The target was the G-type lectin S-receptor-like serine/threonine-protein kinase SD3-1 (SD31) of Arabidopsis thaliana.

Target sequence: EIQLGSKLVVGENTLWVSNNGDFALGFFNPPGLLNRFSIGIWFNSNSIPYDQRKVVWVAGAGVVVSDNSSYFELTRNGELVLFDSLLGVPVWNSKTNRFSVSSALLRDDGNLVLLKDREEIVWQSFG

Starting antibody Fv, numbered sequentially along its heavy chain (HC) and light chain (LC): VH: QVQLQESGPGLVKPSQTLSLTCSFSGFSFSTSGYYVGWIRQPSGKGLEWLAHIYHSGITSYNPSLKSRLTISKDTSKNQVSLKITSVTAADTAVYFCARIRRDMWSGYTAMDVWGQGTLVTVSS VL: DIQMTQSTSSLSASVGDRVTITCRASQSIKNYLSWYQQKPGKAVKLLIYDASNLETGVPSRFSGSGSGTDYTLTISSLQQEDFATYFCQQLDNYPLTFGQGTKLEIK

Co-folded model of the target and the binder:
């Protein structure tokens, strides 16, 4: 379960992982771009070779950030924010600052959800 | 063992189209995390990157030559082809194909396997 | 475009010498740099990727270092088979660009 204030940073190679480990969310370099990164969810089973993994969801339909310590944060006001640190601006957010989000969860089906009271889904990636 | 081999015409007349084929083995292009691309080297000069292509069909071109270049793939034959239109003597070079290893988290890492190159001379 | 400069076009050394070859980028390339060896009649060979990582199968006498704009390839004890031309390449941004090469000649 992902707590408010949790952050992923380009270049740190950290991931948010589902409980059974089958899905991961993190930064990746889209093909055909250099030094540009998107946030995506992919199937992350140890039985799937690295070069066969497929991204199943991308934040903001593929918006990108630079490699200058750009980050993806579940903010303390309950928004998912993708921030480009070179440009100094957010490039995407979930627009959930008024949904009383208490946490996020990457589910074992690959759906990233934002939760109210740790149980009610108020936003989801596949929505 | 990963191998790449270039084939081309050897001699091309000015204003014609130069066509090159890279045939490769030892890795799967259709499901791999690699690009295949082309680099050239005029006699006694440095290396110039021309273009590369991913198995999905995503292409990248050197912008200085983009209007004359077309890169394409035939994944069933493990081949990548390059065409250069309207050639001049300045296009005389050894042409290399190479595999570009891609790291999903950091992007490209290197041109890790090269062919031996094929000489193309543009002469009237 | 990012220009890669190898200030030395030709370098002579003896077997056993420690040799350094330098490469400078026109802007920071954040360690997205590879080193290659080219010998006449042979395929170009990758030596170093990501500025300092030795490619599998490359002898340990080769090493890479540097950061930002300034990068170095070092051969710690030169062997007869090391005479070749050495190129750096940046992979930070398109177009991908190479240094002009340094020809290493063994005395």
């Amino acid at each position: 379960e992902i707590q408010l204030g949790s952050k992923l940073v380009v270049g740190e190679n950290t991931l948010w992982v589902s409980n059974n480990g089958d899905f991961a969310l993190g930064f990746f370099n889209p093909p055909g771009l250099l030094n540009r990164f998107s946030i995506g969810i992919w199937f992350n089973s140890n039985s799937i070779p690295y070069d066969q993994r497929k991204v199943v969801w991308v934040a903001g339909a593929g918006v990108v950030v630079s490699d200058n310590s750009s980050y993806f944060e579940l903010t303390r006001n309950g928004e998912l924010v993708l921030f480009d640190s070179l440009l100094g601006v957010p490039v995407w957010n979930s627009k959930t600052n008024r949904f009383s989000v208490s946490s996020a969860l990457l589910r074992d089906d690959g759906n990233l959800v934002l939760l109210k009271d740790r149980e009610e889904i108020v936003w989801q990636s596949f929505g | 063992q990963v191998q790449l081999q270039e084939s081309g015409p050897g001699l091309v007349k000015p204003s014609q189209t130069l066509s090159l084929t890279c045939s490769f083995s030892g890795f799967s292009f259709s499901t791999s995390g690699y690009y295949v691309g082309w680099i050239r080297q005029p006699s006694g000069k440095g290396l110039e990157w021309l273009a590369h292509i991913y198995h999905s069909g995503i292409t990248s071109y050197n912008p200085s030559l983009k209007s004359r270049l077309t890169i394409s793939k035939d994944t069933s034959k493990n081949q990548v082809s390059l065409k250069i239109t309207s050639v001049t003597a300045a296009d005389t070079a050894v042409y290399f194909c190479a595999r570009i290893r891609r790291d999903m988290w950091s992007g490209y890492t290197a041109m890790d396997v090269w062919g031996q190159g094929t000489l193309v001379t543009v002469s009237s | 475009d990012i220009q890669m400069t190898q200030s030395t076009s030709s370098l002579s050394a003896s077997v056993g010498d420690r040799v350094t070859i330098t490469c400078r980028a026109s802007q920071s390339i954040k360690n997205y740099l590879s080193w290659y060896q080219q010998k006449p009649g042979k395929a170009v060979k990758l030596l170093i990727y990501d500025a300092s990582n030795l490619e599998t199968g490359v002898p340990s006498r080769f090493s890479g270092s540097g950061s930002g704009t300034d990068y170095t390839l070092t051969i710690s004890s030169l062997q007869q088979e090391d005479f070749a031309t050495y190129f750096c390449q940046q992979l930070d941004n398109y177009p991908l660009t190479f240094g002009q090469g340094t020809k290493l000649e063994i005395k």

All structures and outcomes were computed rather than measured, with each effect judged by comparing predicted interfaces.

The main point about HC T31→K + HC S60→E was that it weakened the predicted interaction with the target. In the starting design, HC T31 grazed target D51 and Q52, and HC S60 only just reached target G32. The mutant could not be placed reliably on the target, so its contacts offered no explanation, and neither long, charged side chain could be singled out. The starting design remained the baseline.

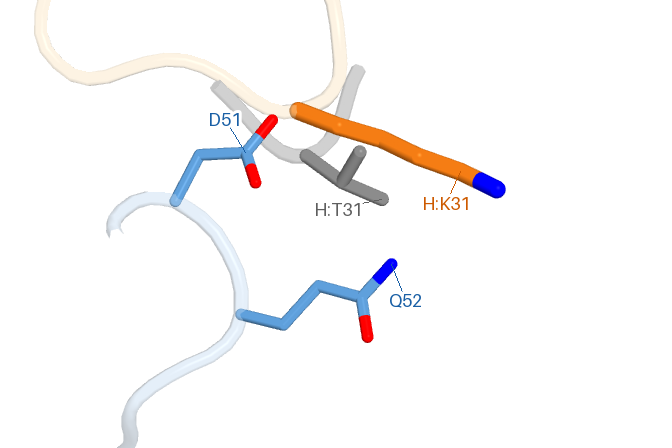
HC T31→K near target D51 and Q52, with the old side chain in gray, the new one in orange and target residues in blue. Dashes in these pictures mark polar contacts in a single prediction; a bond that most other predictions lack is treated as absent in the text.

The modelled interaction of the HC S60→N + LC K30→S mutant gained strength over the baseline. HC N60 packed against target G32 and hydrogen-bonded to its backbone, which the shorter serine had scarcely reached. LC S30 gave up the lysine's packing and salt bridge with target D67 and merely brushed target N35 and D67. HC Y35 also lost its packing on target P31, and LC Y32 its hydrogen bond to target N35. The new backbone contact plausibly outweighed these losses, although neither mutation was tested alone. Both were carried forward.

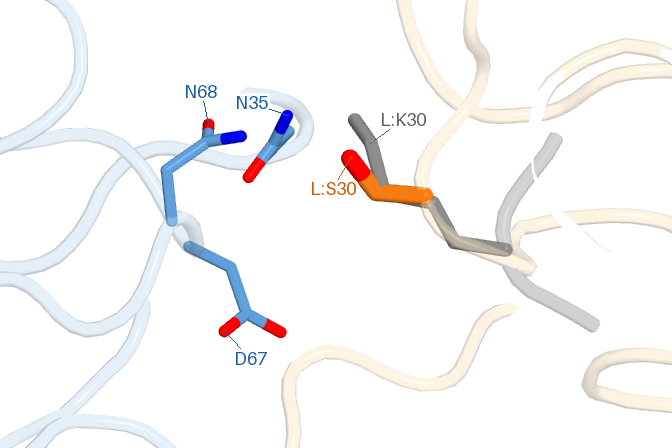
LC K30→S beside target N35, D67 and N68.

What LC D92→V produced was essentially unaltered predicted binding. The aspartate had hydrogen-bonded to target N35, whereas valine packed against that residue and bonded to it through the main chain. Elsewhere, HC Y54 gained contact with target Y50 while HC F105's position, then a tryptophan, lost packing there. The exchanges apparently balanced, and the baseline was kept.

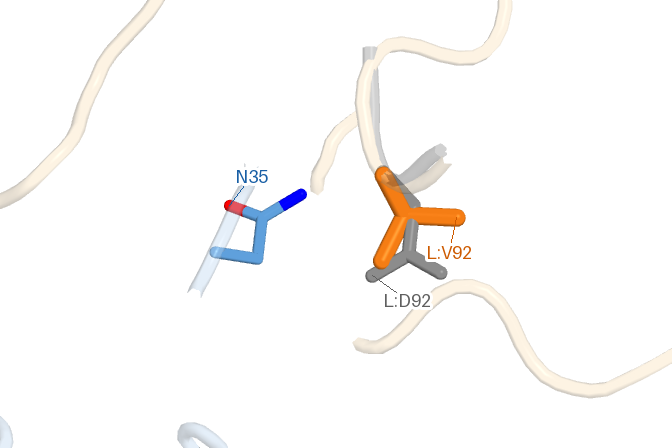
LC D92→V beside target N35.

It appeared that LC S30→K + LC Y94→Q left the computed affinity far lower. LC Y94 had rested against target loop residues G32 and L34, and the mutant had no dependable binding mode. Because the starting design had accommodated lysine at LC 30, loss of the aromatic ring was the likelier main cause, although the pair did not isolate it. Neither mutation was retained.

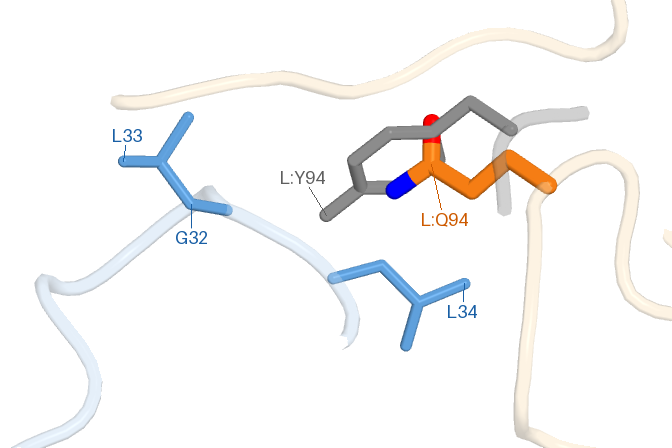
LC Y94→Q near target G32, L33 and L34.

The LC D92→T mutant was expected to bind about as tightly as the baseline. Threonine preserved the hydrogen bond to target N35. HC M104 gained contacts with target W42 and D51, but HC Y35 and LC Y94 lost packing on target G32, and HC D103 came close to the like charge of target D51. With no net benefit, the baseline stood.

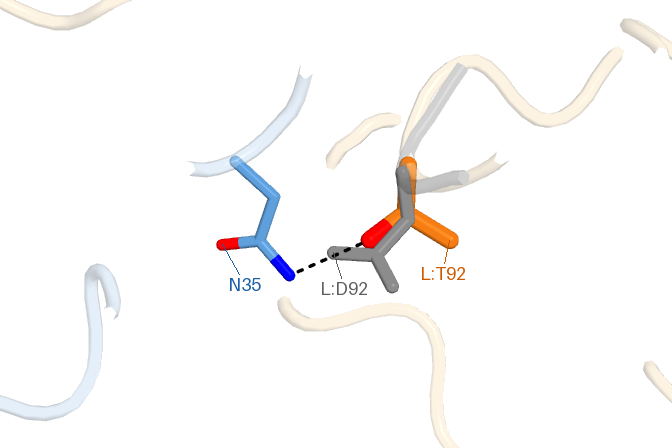
LC D92→T beside target N35.

The thing to know about HC H55→K was that it weakened the modelled interaction. The histidine, in CDR-H2, had made no consistent target contact, and the lysine mutant yielded no trustworthy structure of the complex. The contacts therefore left the loss unexplained, and histidine was kept.

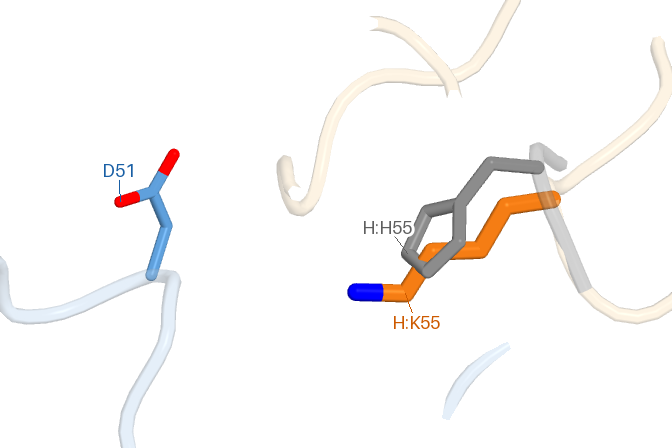
HC H55→K near target D51.

The predicted interaction of the LC D92→N mutant gained a little strength over the baseline. Asparagine hydrogen-bonded to target N35 just as aspartate had, so the contacts did not account for the difference. Removing the charge was not a sufficient explanation either, since neutral valine and threonine had brought no gain. The amide may simply have been a marginally better partner for the target's own amide. LC N92 entered the baseline.

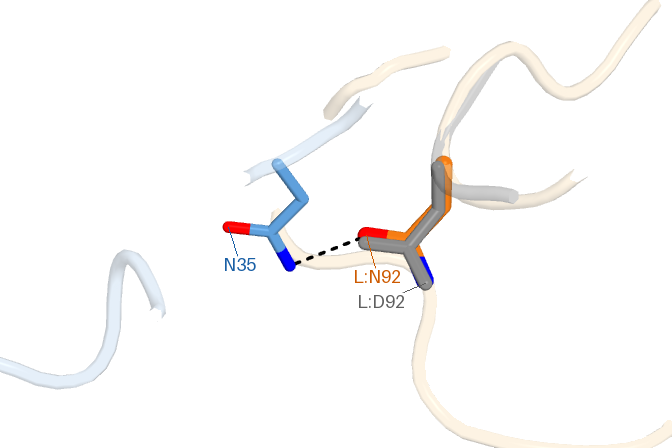
LC D92→N beside target N35.

What HC W105→N produced was weaker predicted binding. This CDR-H3 tryptophan had packed against target L15, W42 and Y50 and hydrogen-bonded to Y50. Asparagine kept the contacts with target Y50, touched N13 and formed hydrogen bonds to the target backbone at G11 and F27, but it no longer reached L15 or W42. HC Y35 also lost its hold on target G32. Added polar contacts seemed a poor substitute for a ring covering this hydrophobic surface, and the mutation was dropped.

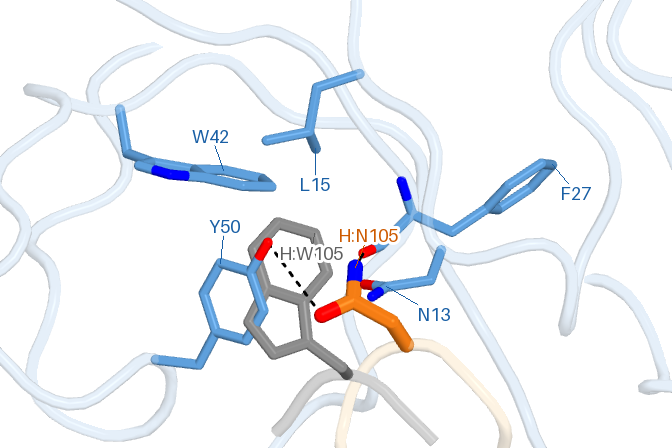
HC W105→N among target N13, L15, F27, W42 and Y50.

It seemed from the predictions that HC M104→W left affinity higher. Methionine had packed against target F28, Y50 and D51 while its backbone hydrogen-bonded to that of target N29. Tryptophan retained all of this and extended to target W42 and V55, suggesting that the broad indole filled a largely hydrophobic site more completely. In addition, HC W105 gained packing on target N13, and LC Y94 a hydrogen bond to the backbone of target G32. This mutant became the baseline.

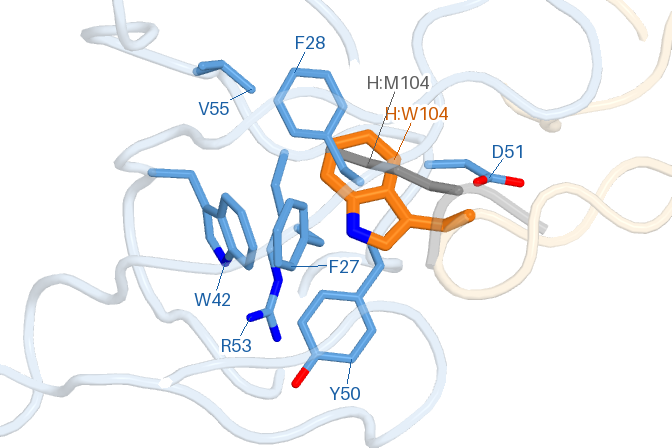
HC M104→W among target residues including F28, W42, Y50, D51 and V55.

Compared with that baseline, the HC N60→Q mutant was expected to bind more weakly. Glutamine still hydrogen-bonded to the backbone of target G32 but no longer packed against the residue, and LC Y94 lost its own bond to the same backbone. One extra methylene probably spoiled the close fit around the glycine, so HC N60 stayed.

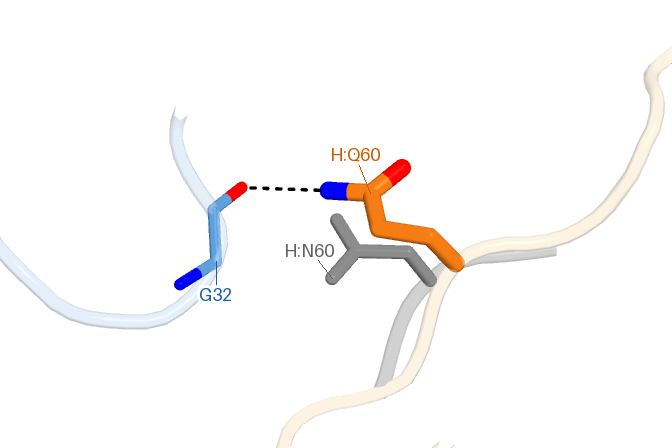
HC N60→Q beside target G32.

The essential result for HC W104→H was a weaker computed interaction. Histidine kept the backbone bond to target N29 and the packing on target F28, Y50 and D51, but fell short of W42 and V55. Its contacts thus resembled those of the earlier methionine, and the two additional contacts that had arrived with tryptophan also disappeared. A small, polar ring apparently could not fill the site, and HC W104 was retained.

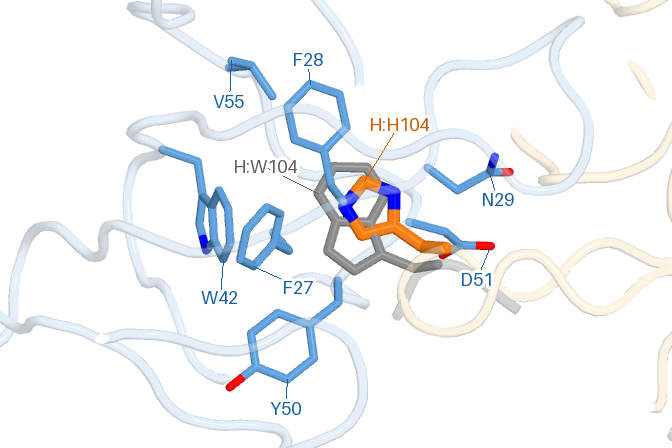
HC W104→H among target residues including F28, N29, W42, Y50 and V55.

The modelled interaction of the HC W105→F mutant gained strength over the baseline. Phenylalanine packed against target N13, W42 and Y50, as tryptophan had, and gave up target L15. No new contact explained the gain. One possibility was that the smaller ring sat more comfortably beside the bulky HC W104 while supplying the hydrophobic surface that asparagine had lacked. HC F105 was carried forward.

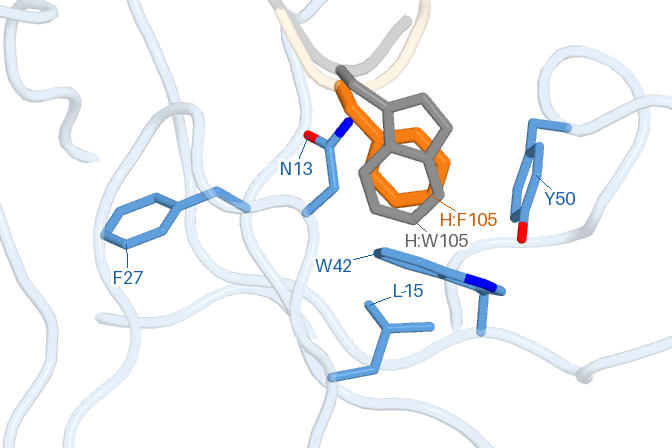
HC W105→F among target N13, L15, F27, W42 and Y50.

What HC R102→Y + HC S106→R produced was tighter predicted binding. HC R102 had hydrogen-bonded to both the backbone and side chain of target N29 and formed a salt bridge with target D51. Tyrosine kept only the backbone bond but added packing on target N29 and P31. Meanwhile, HC R106 formed a salt bridge with target D67, whereas the serine had only skimmed target F37. HC H55 gained a hydrogen bond to target D51, HC Y108 replaced HC N60 in packing on target G32, and HC T31 lost a backbone bond to target Q52. Either mutation could have supplied the improvement, and both joined the baseline.

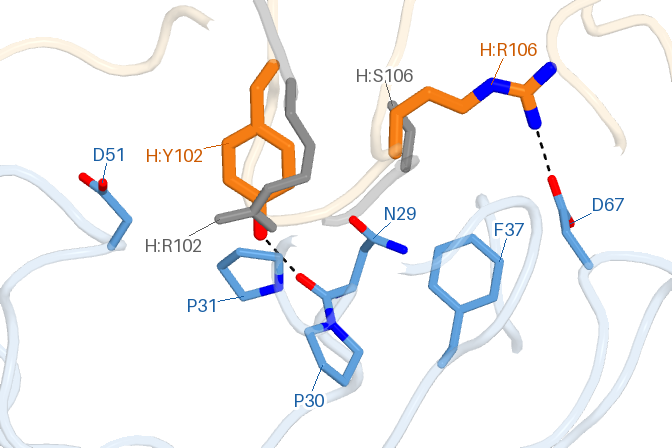
HC R102→Y + HC S106→R with target N29, P30, P31, F37, D51 and D67.

It appeared that HC W104→F left the computed affinity about where it was. Phenylalanine lost the packing on target D51 but kept target F28, W42, Y50 and V55, along with the backbone bond to N29. Nearby, HC Y54 and HC H55 lost hydrogen bonds to target D51, while the CDR-H1 backbone gained bonds to target D51 and Q52. Taken with methionine and histidine, this suggested that reaching both W42 and V55 on the target mattered more than the indole itself. The baseline kept tryptophan.

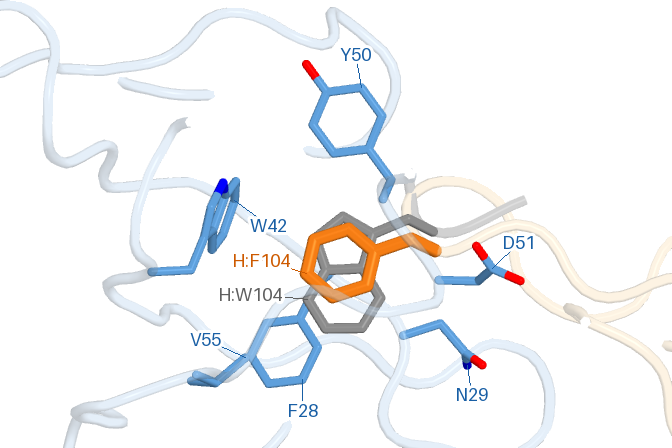
HC W104→F among target F28, N29, W42, Y50, D51 and V55.

The HC Y102→L mutant was expected to bind more weakly than the baseline. Leucine made no lasting target contact, forfeiting the tyrosine's hydrogen bond to the backbone of target N29 and its packing on N29 and P31. HC Y54 and HC H55 also lost contacts, which gains in CDR-H1 and at HC W104 evidently did not offset. Unlike arginine and tyrosine, leucine had no side-chain hydrogen-bond donor and was probably too short to reach the loop. The mutation was not adopted.

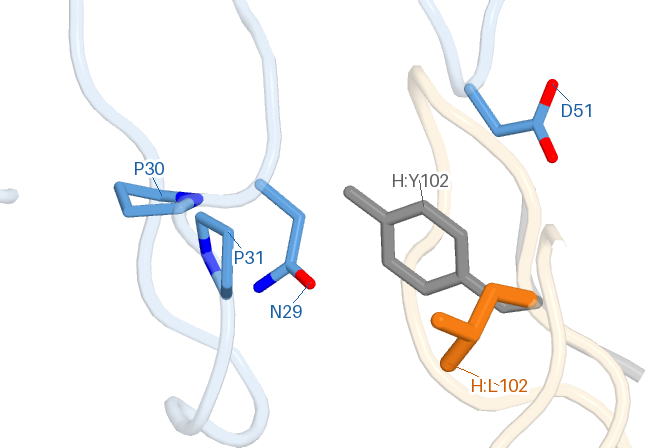
HC Y102→L near target N29, P30, P31 and D51.

The best design overall carried HC S60→N + HC R102→Y + HC M104→W + HC W105→F + HC S106→R + LC K30→S + LC D92→N. Its interface was modelled with confidence, and its predicted binding was far better than that of the starting design.

Final sequence: VH: QVQLQESGPGLVKPSQTLSLTCSFSGFSFSTSGYYVGWIRQPSGKGLEWLAHIYHSGITNYNPSLKSRLTISKDTSKNQVSLKITSVTAADTAVYFCARIRYDWFRGYTAMDVWGQGTLVTVSS VL: DIQMTQSTSSLSASVGDRVTITCRASQSISNYLSWYQQKPGKAVKLLIYDASNLETGVPSRFSGSGSGTDYTLTISSLQQEDFATYFCQQLNNYPLTFGQGTKLEIK

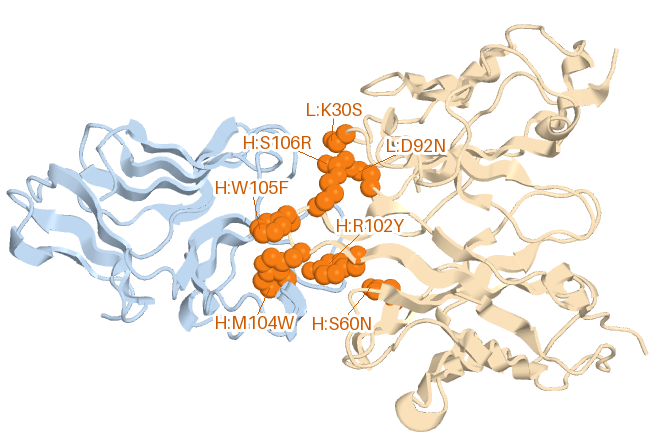
The whole final complex, with the target in pale blue, the binder in pale orange and side chains that differ from the start as orange spheres.

Against this target, the predictions favored an interface centered on aromatic residues in CDR-H3. HC 104 did best with tryptophan or phenylalanine, spanning target F28, W42, Y50 and V55 while its backbone paired with target N29. HC 105 favored a hydrophobic ring against target W42 and Y50, with phenylalanine ahead of tryptophan. Tyrosine at HC 102, against target N29 and P31, and arginine at HC 106, opposite target D67, were favored as a pair.

Along the target loop from P31 to N35, the predictions favored close packing and well-placed hydrogen bonds: asparagine at HC 60 for the backbone of G32, probably tyrosine at LC 94 for G32 and L34, and, by a small margin, asparagine at the tolerant LC 92 for N35. A salt bridge from LC 30 appeared dispensable. The substitutions to avoid were smaller polar residues at HC 104 or HC 105, leucine at HC 102, glutamine at HC 60 and lysine at HC 55, along with the pairs HC T31→K + HC S60→E and, above all, LC S30→K + LC Y94→Q.